Scientist: The target is a luciferase-like domain-containing protein from Mycobacteriaceae.

Target sequence: MSPELLRLSEQHITGSGETVLGPFAPAGGGQSYIDVARDLGASYFDIGDAWNAATPTQQLAANQHVLDIAISNRDTIRLSVPYYEIRPDTFTGAELRYIQEHGYRRIDDTTFVPQN

Starting minibinder: QNEIDRSLEEVLNENSPQFQYTYASFKESKWYDSIKDDFSEEEILEIFKRLLRKYFLKTPFYDLDSFLEVVEEYKQ

Predicted starting complex, target first:
């Protein structure tokens, strides 16, 4: 991953102990995951216009970098919508598979925590 | 626009950036590793599409057991 993508991926990491995932434009018309994260003072992934310039592989690498930091810090993962509103064919769906593969478990409709 | 408005045909479109992203993510996963020696790449792509189809309007899959259920259905 390029130094610029690395810098952009890290720009919204707050160190609060929480990271928010979710859709940018939820189907029900609620808040973006970005707005939820800002309200909580939580970390979130957003690389702005660089997203549209990136290939899917670059997008994935940048996104997983933020998830790896959250996992390493043992952040609580908050969802901006309930888990059952997140389809597996979406960017958020791929994130949920990834964190569960790295030891996270769901404790309620909007919350994942590290196992142990 | 949003994920609810996408048709099943659009969800399964291999050429879309979203499909390419999610399939790339899947191919880096332990789920892919668990079956990569048992199936051809063409079969694995079809298994992944069946997974997406099965959970298109249902509670999303987030565990290995749900994935392995789709693999067993594919073998039938």
């Amino acid at each position: 991953m390029s130094p610029e993508l690395l810098r952009l991926s890290e720009q919204h990491i707050t160190g609060s102990g929480e990271t928010v995932l979710g859709p940018f434009a939820p189907a029900g018309g609620g808040q973006s995951y970005i707005d939820v994260a800002r309200d909580l003072g939580a970390s979130y992934f957003d690389i702005g216009d660089a997203w549209n310039a990136a290939t899917p592989t670059q997008q994935l690498a940048a996104n997983q970098h933020v998830l790896d930091i959250a996992i390493s810090n043992r952040d609580t993962i908050r969802l901006s919508v309930p888990y059952y509103e997140i389809r597996p064919d979406t960017f958020t769906g791929a994130e949920l598979r990834y964190i569960q593969e790295h030891g996270y478990r769901r404790i309620d409709d909007t919350t994942f925590v590290p196992q142990n | 626009q949003n994920e609810i408005d996408r048709s099943l045909e659009e969800v399964l479109n291999e050429n879309s950036p979203q499909f390419q992203y999610t399939y790339a993510s899947f191919k880096e996963s332990k789920w892919y590793d668990s079956i990569k020696d048992d199936f051809s790449e063409e079969e694995i792509l079809e298994i992944f599409k069946r997974l997406l189809r099965k959970y298109f309007l249902k509670t999303p899959f987030y565990d290995l057991d749900s994935f392995l259920e789709v693999v067993e259905e594919y073998k039938q």

All structures and binding outcomes here come from computational prediction, with nothing measured in an assay.

What does Q18F+F26S+K30M do to the binder?

Colleague: Predicted binding is weaker. At the start, Q18 in helix 2 hydrogen-bonds to the backbone of target D89 and rests against D89, T90 and F91. K30 in helix 3 contacts target E101, while F26 only grazes target R97. Phenylalanine cannot replace glutamine's side-chain hydrogen bond, but the design has no reliable pose, so the cause is uncertain.

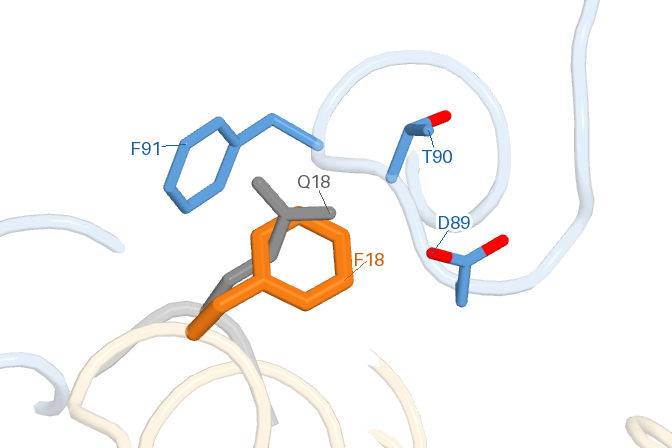
Q18F overlaid on the earlier pose near target D89, T90 and F91, with the old side chain gray, the new one orange and target residues blue. These views use one predicted model apiece and draw its polar contacts as dashes; the discussion ignores those that don't recur across predictions.

Scientist: How about N2D+Y21I?

Colleague: It ranks worse than the baseline, still the starting design. Binder N2 hardly reaches the target, but Y21 in helix 2 nestles against target W51, Q59, L60 and F91 and hydrogen-bonds to N63. Isoleucine has neither ring nor hydroxyl, making it the likelier culprit, though no dependable pose confirms that.

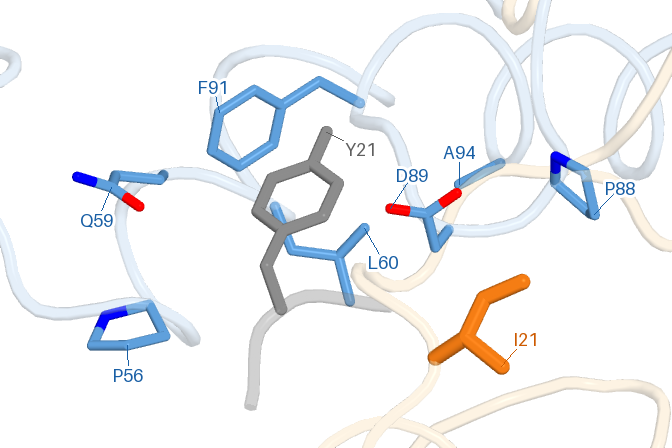
Y21I overlaid on the earlier pose, with target Q59, L60 and F91.

Scientist: What happens with I4V+W31Y+F56M?

Colleague: Computed binding goes down, and the binder's placement is uncertain. In the baseline, its loop residue F56 lies against target R87, which I4 just brushes, and W31 in helix 3 lies against target R97. Aromatic rings stack well on arginine, so shrinking one and removing another may cost contact.

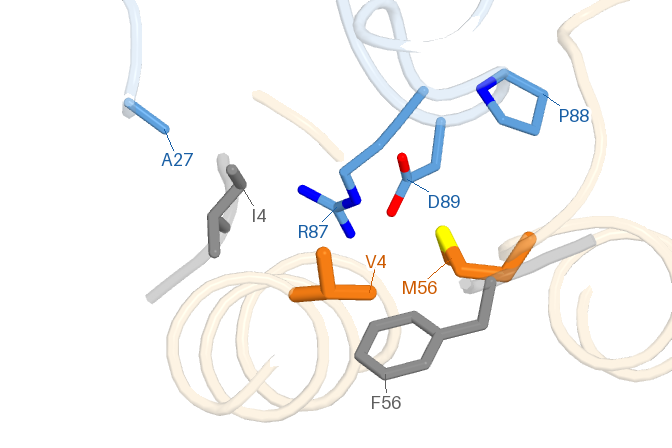
F56M and I4V, with target A27, R87, P88 and D89.

Scientist: And Y21L by itself?

Colleague: That is predicted to be harmful, with no trustworthy pose. Leucine is hydrophobic, but it cannot offer tyrosine's flat face to the patch around target W51 and F91, or hydrogen-bond to N63. Hydrophobicity alone seems insufficient here.

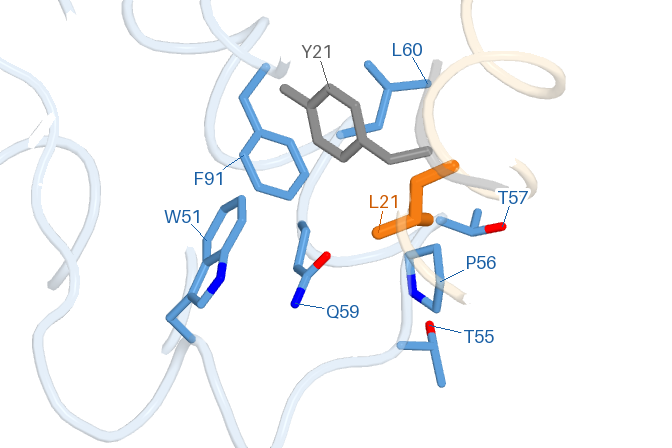
Y21L overlaid on the earlier pose, with target W51, Q59, L60 and F91.

Scientist: Where does Y21E+E28Y land?

Colleague: Far below the baseline, without a settled pose. Binder E28 in helix 2 only skims target L60 and Q64, so it has little contact to lose. Glutamate at 21 would bring a charge into a largely nonpolar patch, plausibly the greater cost.

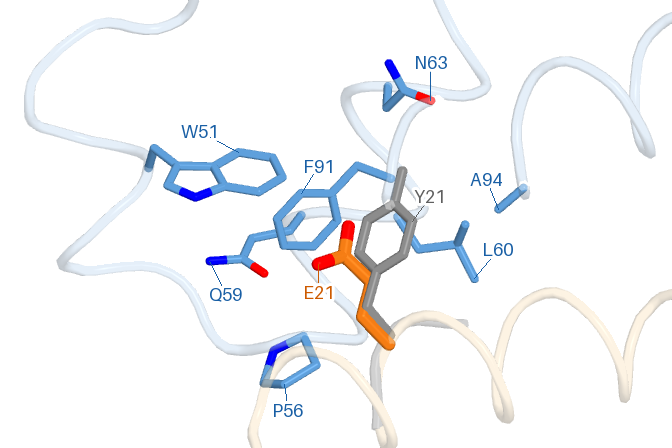
Y21E overlaid on the earlier pose, with target W51, L60, N63 and F91.

Scientist: What about E3L+Y62I?

Colleague: The design ranks worse. Binder E3, in the N-terminal loop, touches target T90 and hydrogen-bonds through its backbone to R87. Binder Y62, in a later loop, has only glancing contact with target G93 and R97. Leucine could keep a backbone bond, and with no reliable pose, the contacts leave this result unexplained.

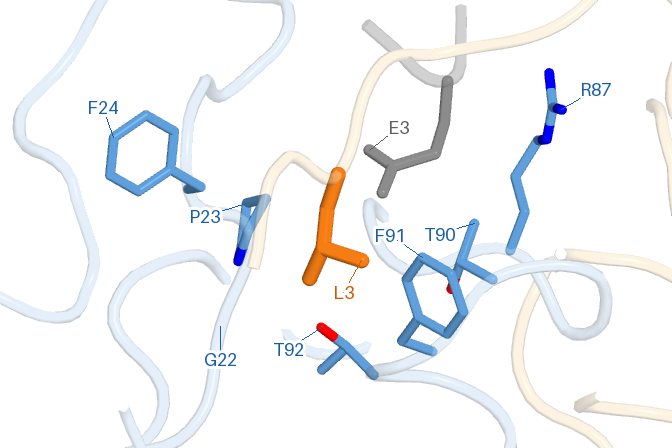
E3L overlaid on the earlier pose, with target R87, T90, F91 and T92.

Scientist: How does I4D+Y21I+F61P fare?

Colleague: Predicted binding is much weaker, and the pose is unresolved. The binder again gives up Y21's ring and its bond to target N63. Its loop residues I4 and F61 have little or no steady target contact, but a new charge or a rigid proline might disturb those loops.

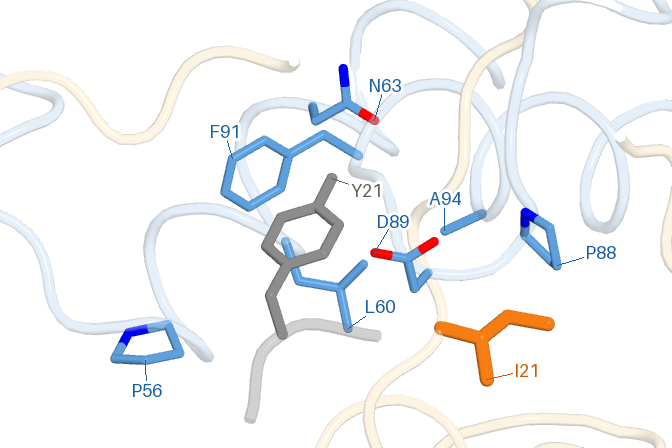
Y21I overlaid on the earlier pose, with target L60, N63, F91 and A94.

Scientist: What comes of E3P+L52N+F61M?

Colleague: It scores far below the baseline, with no convincing placement. Binder L52 in helix 4 normally sits against target P88 and D89, and polar asparagine is probably a poor partner for the proline ring. Proline at 3 also constrains a backbone that bonds to target R87. Neither effect can be separated from F61M.

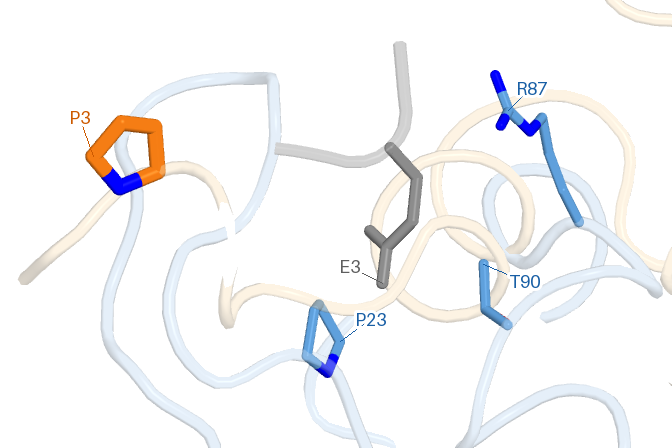
E3P overlaid on the earlier pose, with target P23, R87 and T90.

Scientist: And F56Y?

Colleague: Predicted binding is stronger, and this becomes the baseline. Tyrosine keeps the ring against target R87 and adds a hydroxyl. The new contacts appear elsewhere: binder Q1 meets target F91, and binder R6 hydrogen-bonds to the backbone of target D89. The N-terminal loop may be better seated, though the local contact doesn't show why.

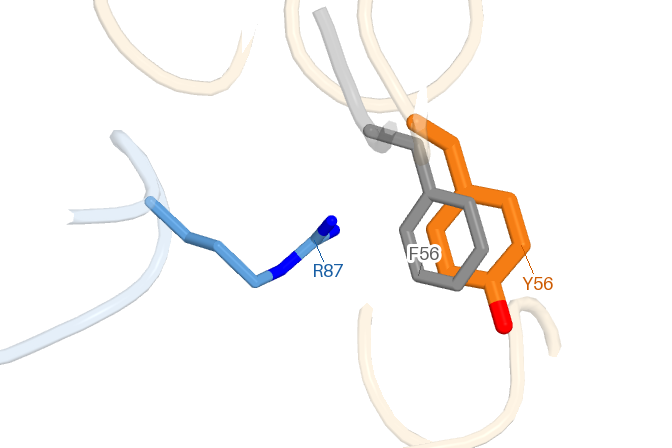
F56Y beside target R87.

Scientist: What does Y21F+Y62A do?

Colleague: Computed binding goes down. Binder F21 still fills the patch around target W51, L60 and F91, but touches N63 without a hydrogen bond. Binder A62 reaches target P88, where Y62 has no steady contact in this baseline. Binder Q1 also loses target F91, and E3 loses the bonds it makes to target T92 in this baseline. The hydroxyl may matter, but Y62A could contribute.

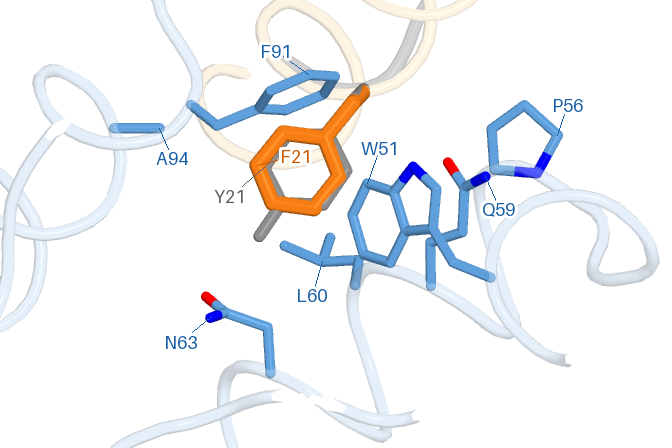
Y21F with target W51, L60, N63 and F91.

Scientist: How about K30D+P60R?

Colleague: That ranks far worse and has no dependable pose. Binder K30 lies against target E101 and bonds to it through the backbone, while binder P60, in a loop, rests on target Y84 and R87. Aspartate near glutamate and arginine near arginine both pair like charges, so repulsion is a reasonable guess.

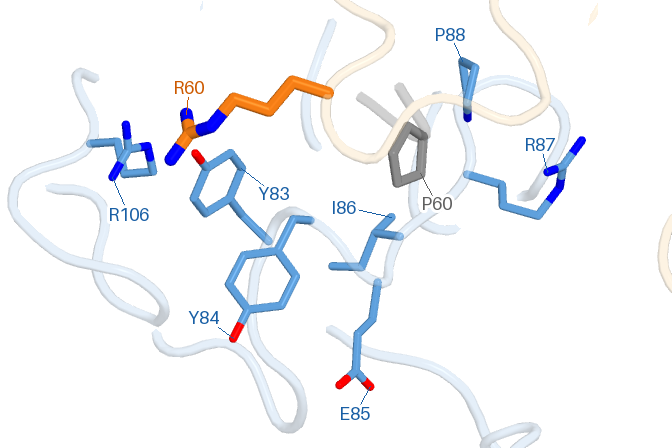
P60R overlaid on the earlier pose, with target Y84, R87 and P88.

Scientist: What is the result of N2L+Y21W?

Colleague: It is predicted to be very harmful, with the placement again uncertain. Binder N2 only brushes target F24, A25 and F91. Tryptophan keeps position 21 aromatic, but it is bulkier and lacks the hydroxyl that reaches target N63. It may fit poorly, although N2L could share the blame.

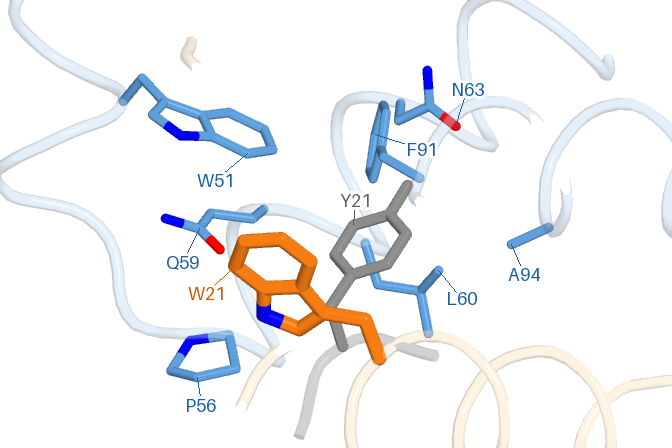
Y21W with target W51, L60, N63 and F91.

Scientist: And N2R+E3D+R6L?

Colleague: Predicted binding is much stronger, so all three join Y56 in the baseline. In the N-terminal loop, R2 replaces glancing contacts with a salt bridge to target D46 and packing against W51. The shorter D3 loses target P23 but keeps E3's hydrogen bonds to the target F91 and T92 backbone and the T92 side chain. L6 gives up R6's salt bridge and hydrogen bond with target D89.

Elsewhere, binder Q18 gains a bond to target D89 and Q1 meets target T92. Binder S29 reaches target R97 as S25 loses its backbone bond there. The R2 salt bridge is an appealing explanation, but no design isolates it.

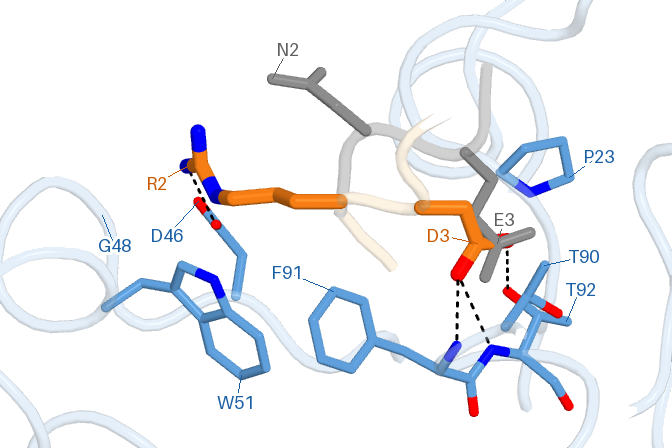
E3D and N2R, with target D46, W51, T90, F91 and T92.

Scientist: What happens with D3N?

Colleague: Computed binding drops sharply. Asparagine touches target P23 and T90, but the hydrogen bonds to F91 and T92 disappear. Binder Q1 also loses its backbone bond to target G22 and its contacts with F45 and T92, though binder S25 regains its backbone bond to target R97. The two side chains are nearly the same size, so the carboxylate probably matters, accepting hydrogen bonds that hold the N-terminus in place.

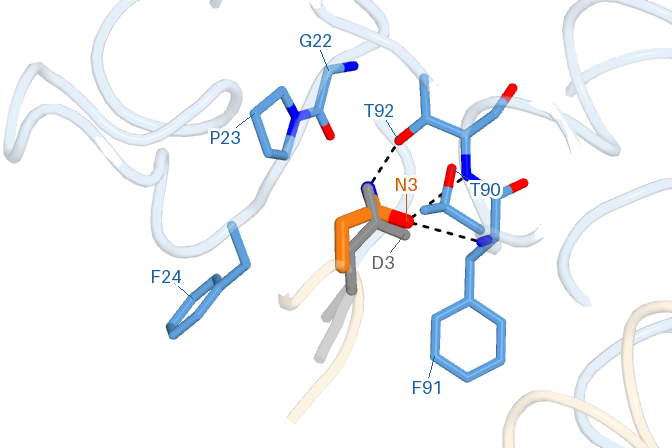
D3N with target P23, T90, F91 and T92.

Scientist: How does Q1M+E28M compare?

Colleague: It scores above the baseline and replaces it. Binder M1 keeps the backbone bonds to target G22 and F24 and the packing against F45, F91, T92 and E95. It loses glutamine's hydrogen bond to E95 but adds W51 and N63, and a flexible nonpolar chain seems to suit these aromatic surroundings. Binder M28 trades a hydrogen bond with target Q64 for contact with L60, and binder D3 picks up target P23. Either methionine, or both, could be responsible.

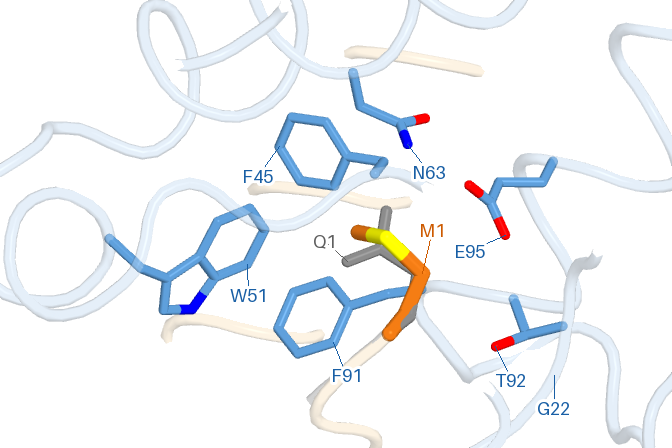
Q1M with target F45, W51, N63, F91 and E95.

Scientist: What about Y21I alone on this baseline?

Colleague: It ranks far worse. Isoleucine keeps target W51, Q59 and F91 and adds P56, but loses L60, A94 and the hydrogen bond to N63. Binder S25 also leaves target L60, and D3 leaves target P23. New bonds from binder K30 and Y62 to target E101 and Q100, respectively, don't compensate. This site appears to need tyrosine's reach and polar tip.

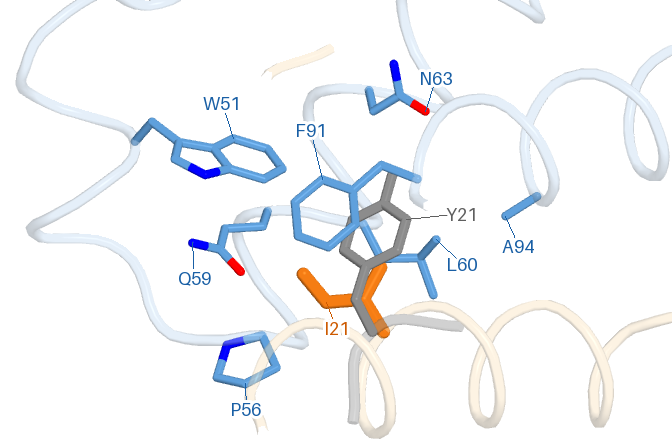
Y21I with target W51, P56, L60, N63 and F91.

Scientist: And M1R+Q20R+M28Q?

Colleague: Predicted binding is far weaker. Binder R1 retains only target W51, losing both backbone bonds and the rest of methionine's packing. In helix 2, R20 touches target P56 as Q20 does, Q28 swaps target L60 for a bond to Q64, and T22 loses target D89. A charge in the aromatic pocket at position 1 is the likeliest cause, though it isn't isolated.

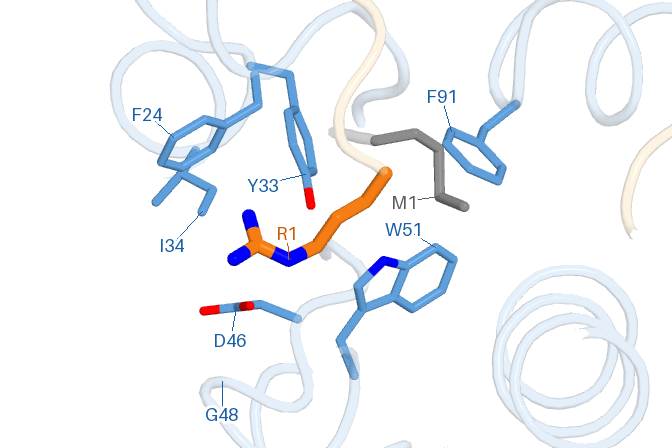
M1R with target F24, D46, W51 and F91.

Scientist: Which design is best overall?

Colleague: The one carrying Q1M+N2R+E3D+R6L+E28M+F56Y. It ranks far better than the start, and its predicted interface is confident.

Its sequence is: MRDIDLSLEEVLNENSPQFQYTYASFKMSKWYDSIKDDFSEEEILEIFKRLLRKYYLKTPFYDLDSFLEVVEEYKQ

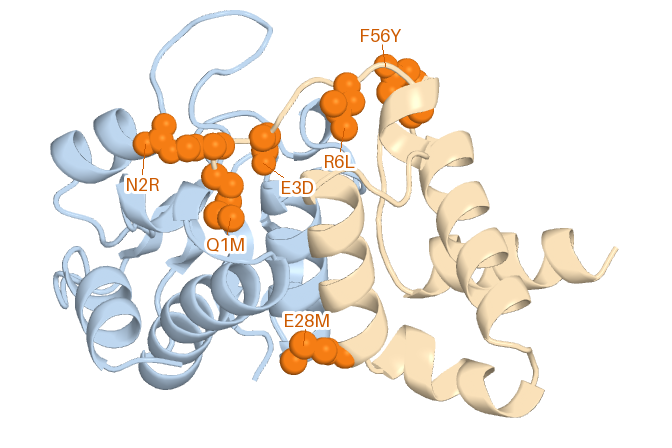
The final complex, with the target pale blue, the binder pale orange and side chains that differ from the start as orange spheres.

Scientist: So what does this target want from a binder?

Colleague: The predictions favor an anchored N-terminal loop: methionine at 1 among target F45, W51 and F91, arginine at 2 paired with target D46, and a carboxylate at 3 bonding to target F91 and T92. In helix 2 they favor tyrosine at 21, covering target W51, L60 and F91 while bonding to N63. Every design that replaces it ranks worse. At 56, tyrosine is preferred to phenylalanine against target R87.

Supporting contacts come from binder Q18 at target D89, M28 at target L60, K30 at target E101, W31 at target R97, L52 at target P88 and P60 at target Y84. Their individual value is less certain, as is that of M1 and R2, since each changes only alongside other mutations.

The predictions argue most clearly against leucine or isoleucine at 21 and asparagine at 3. More tentatively, they disfavor charges at 1 or 21, and like charges facing target E101 or R87.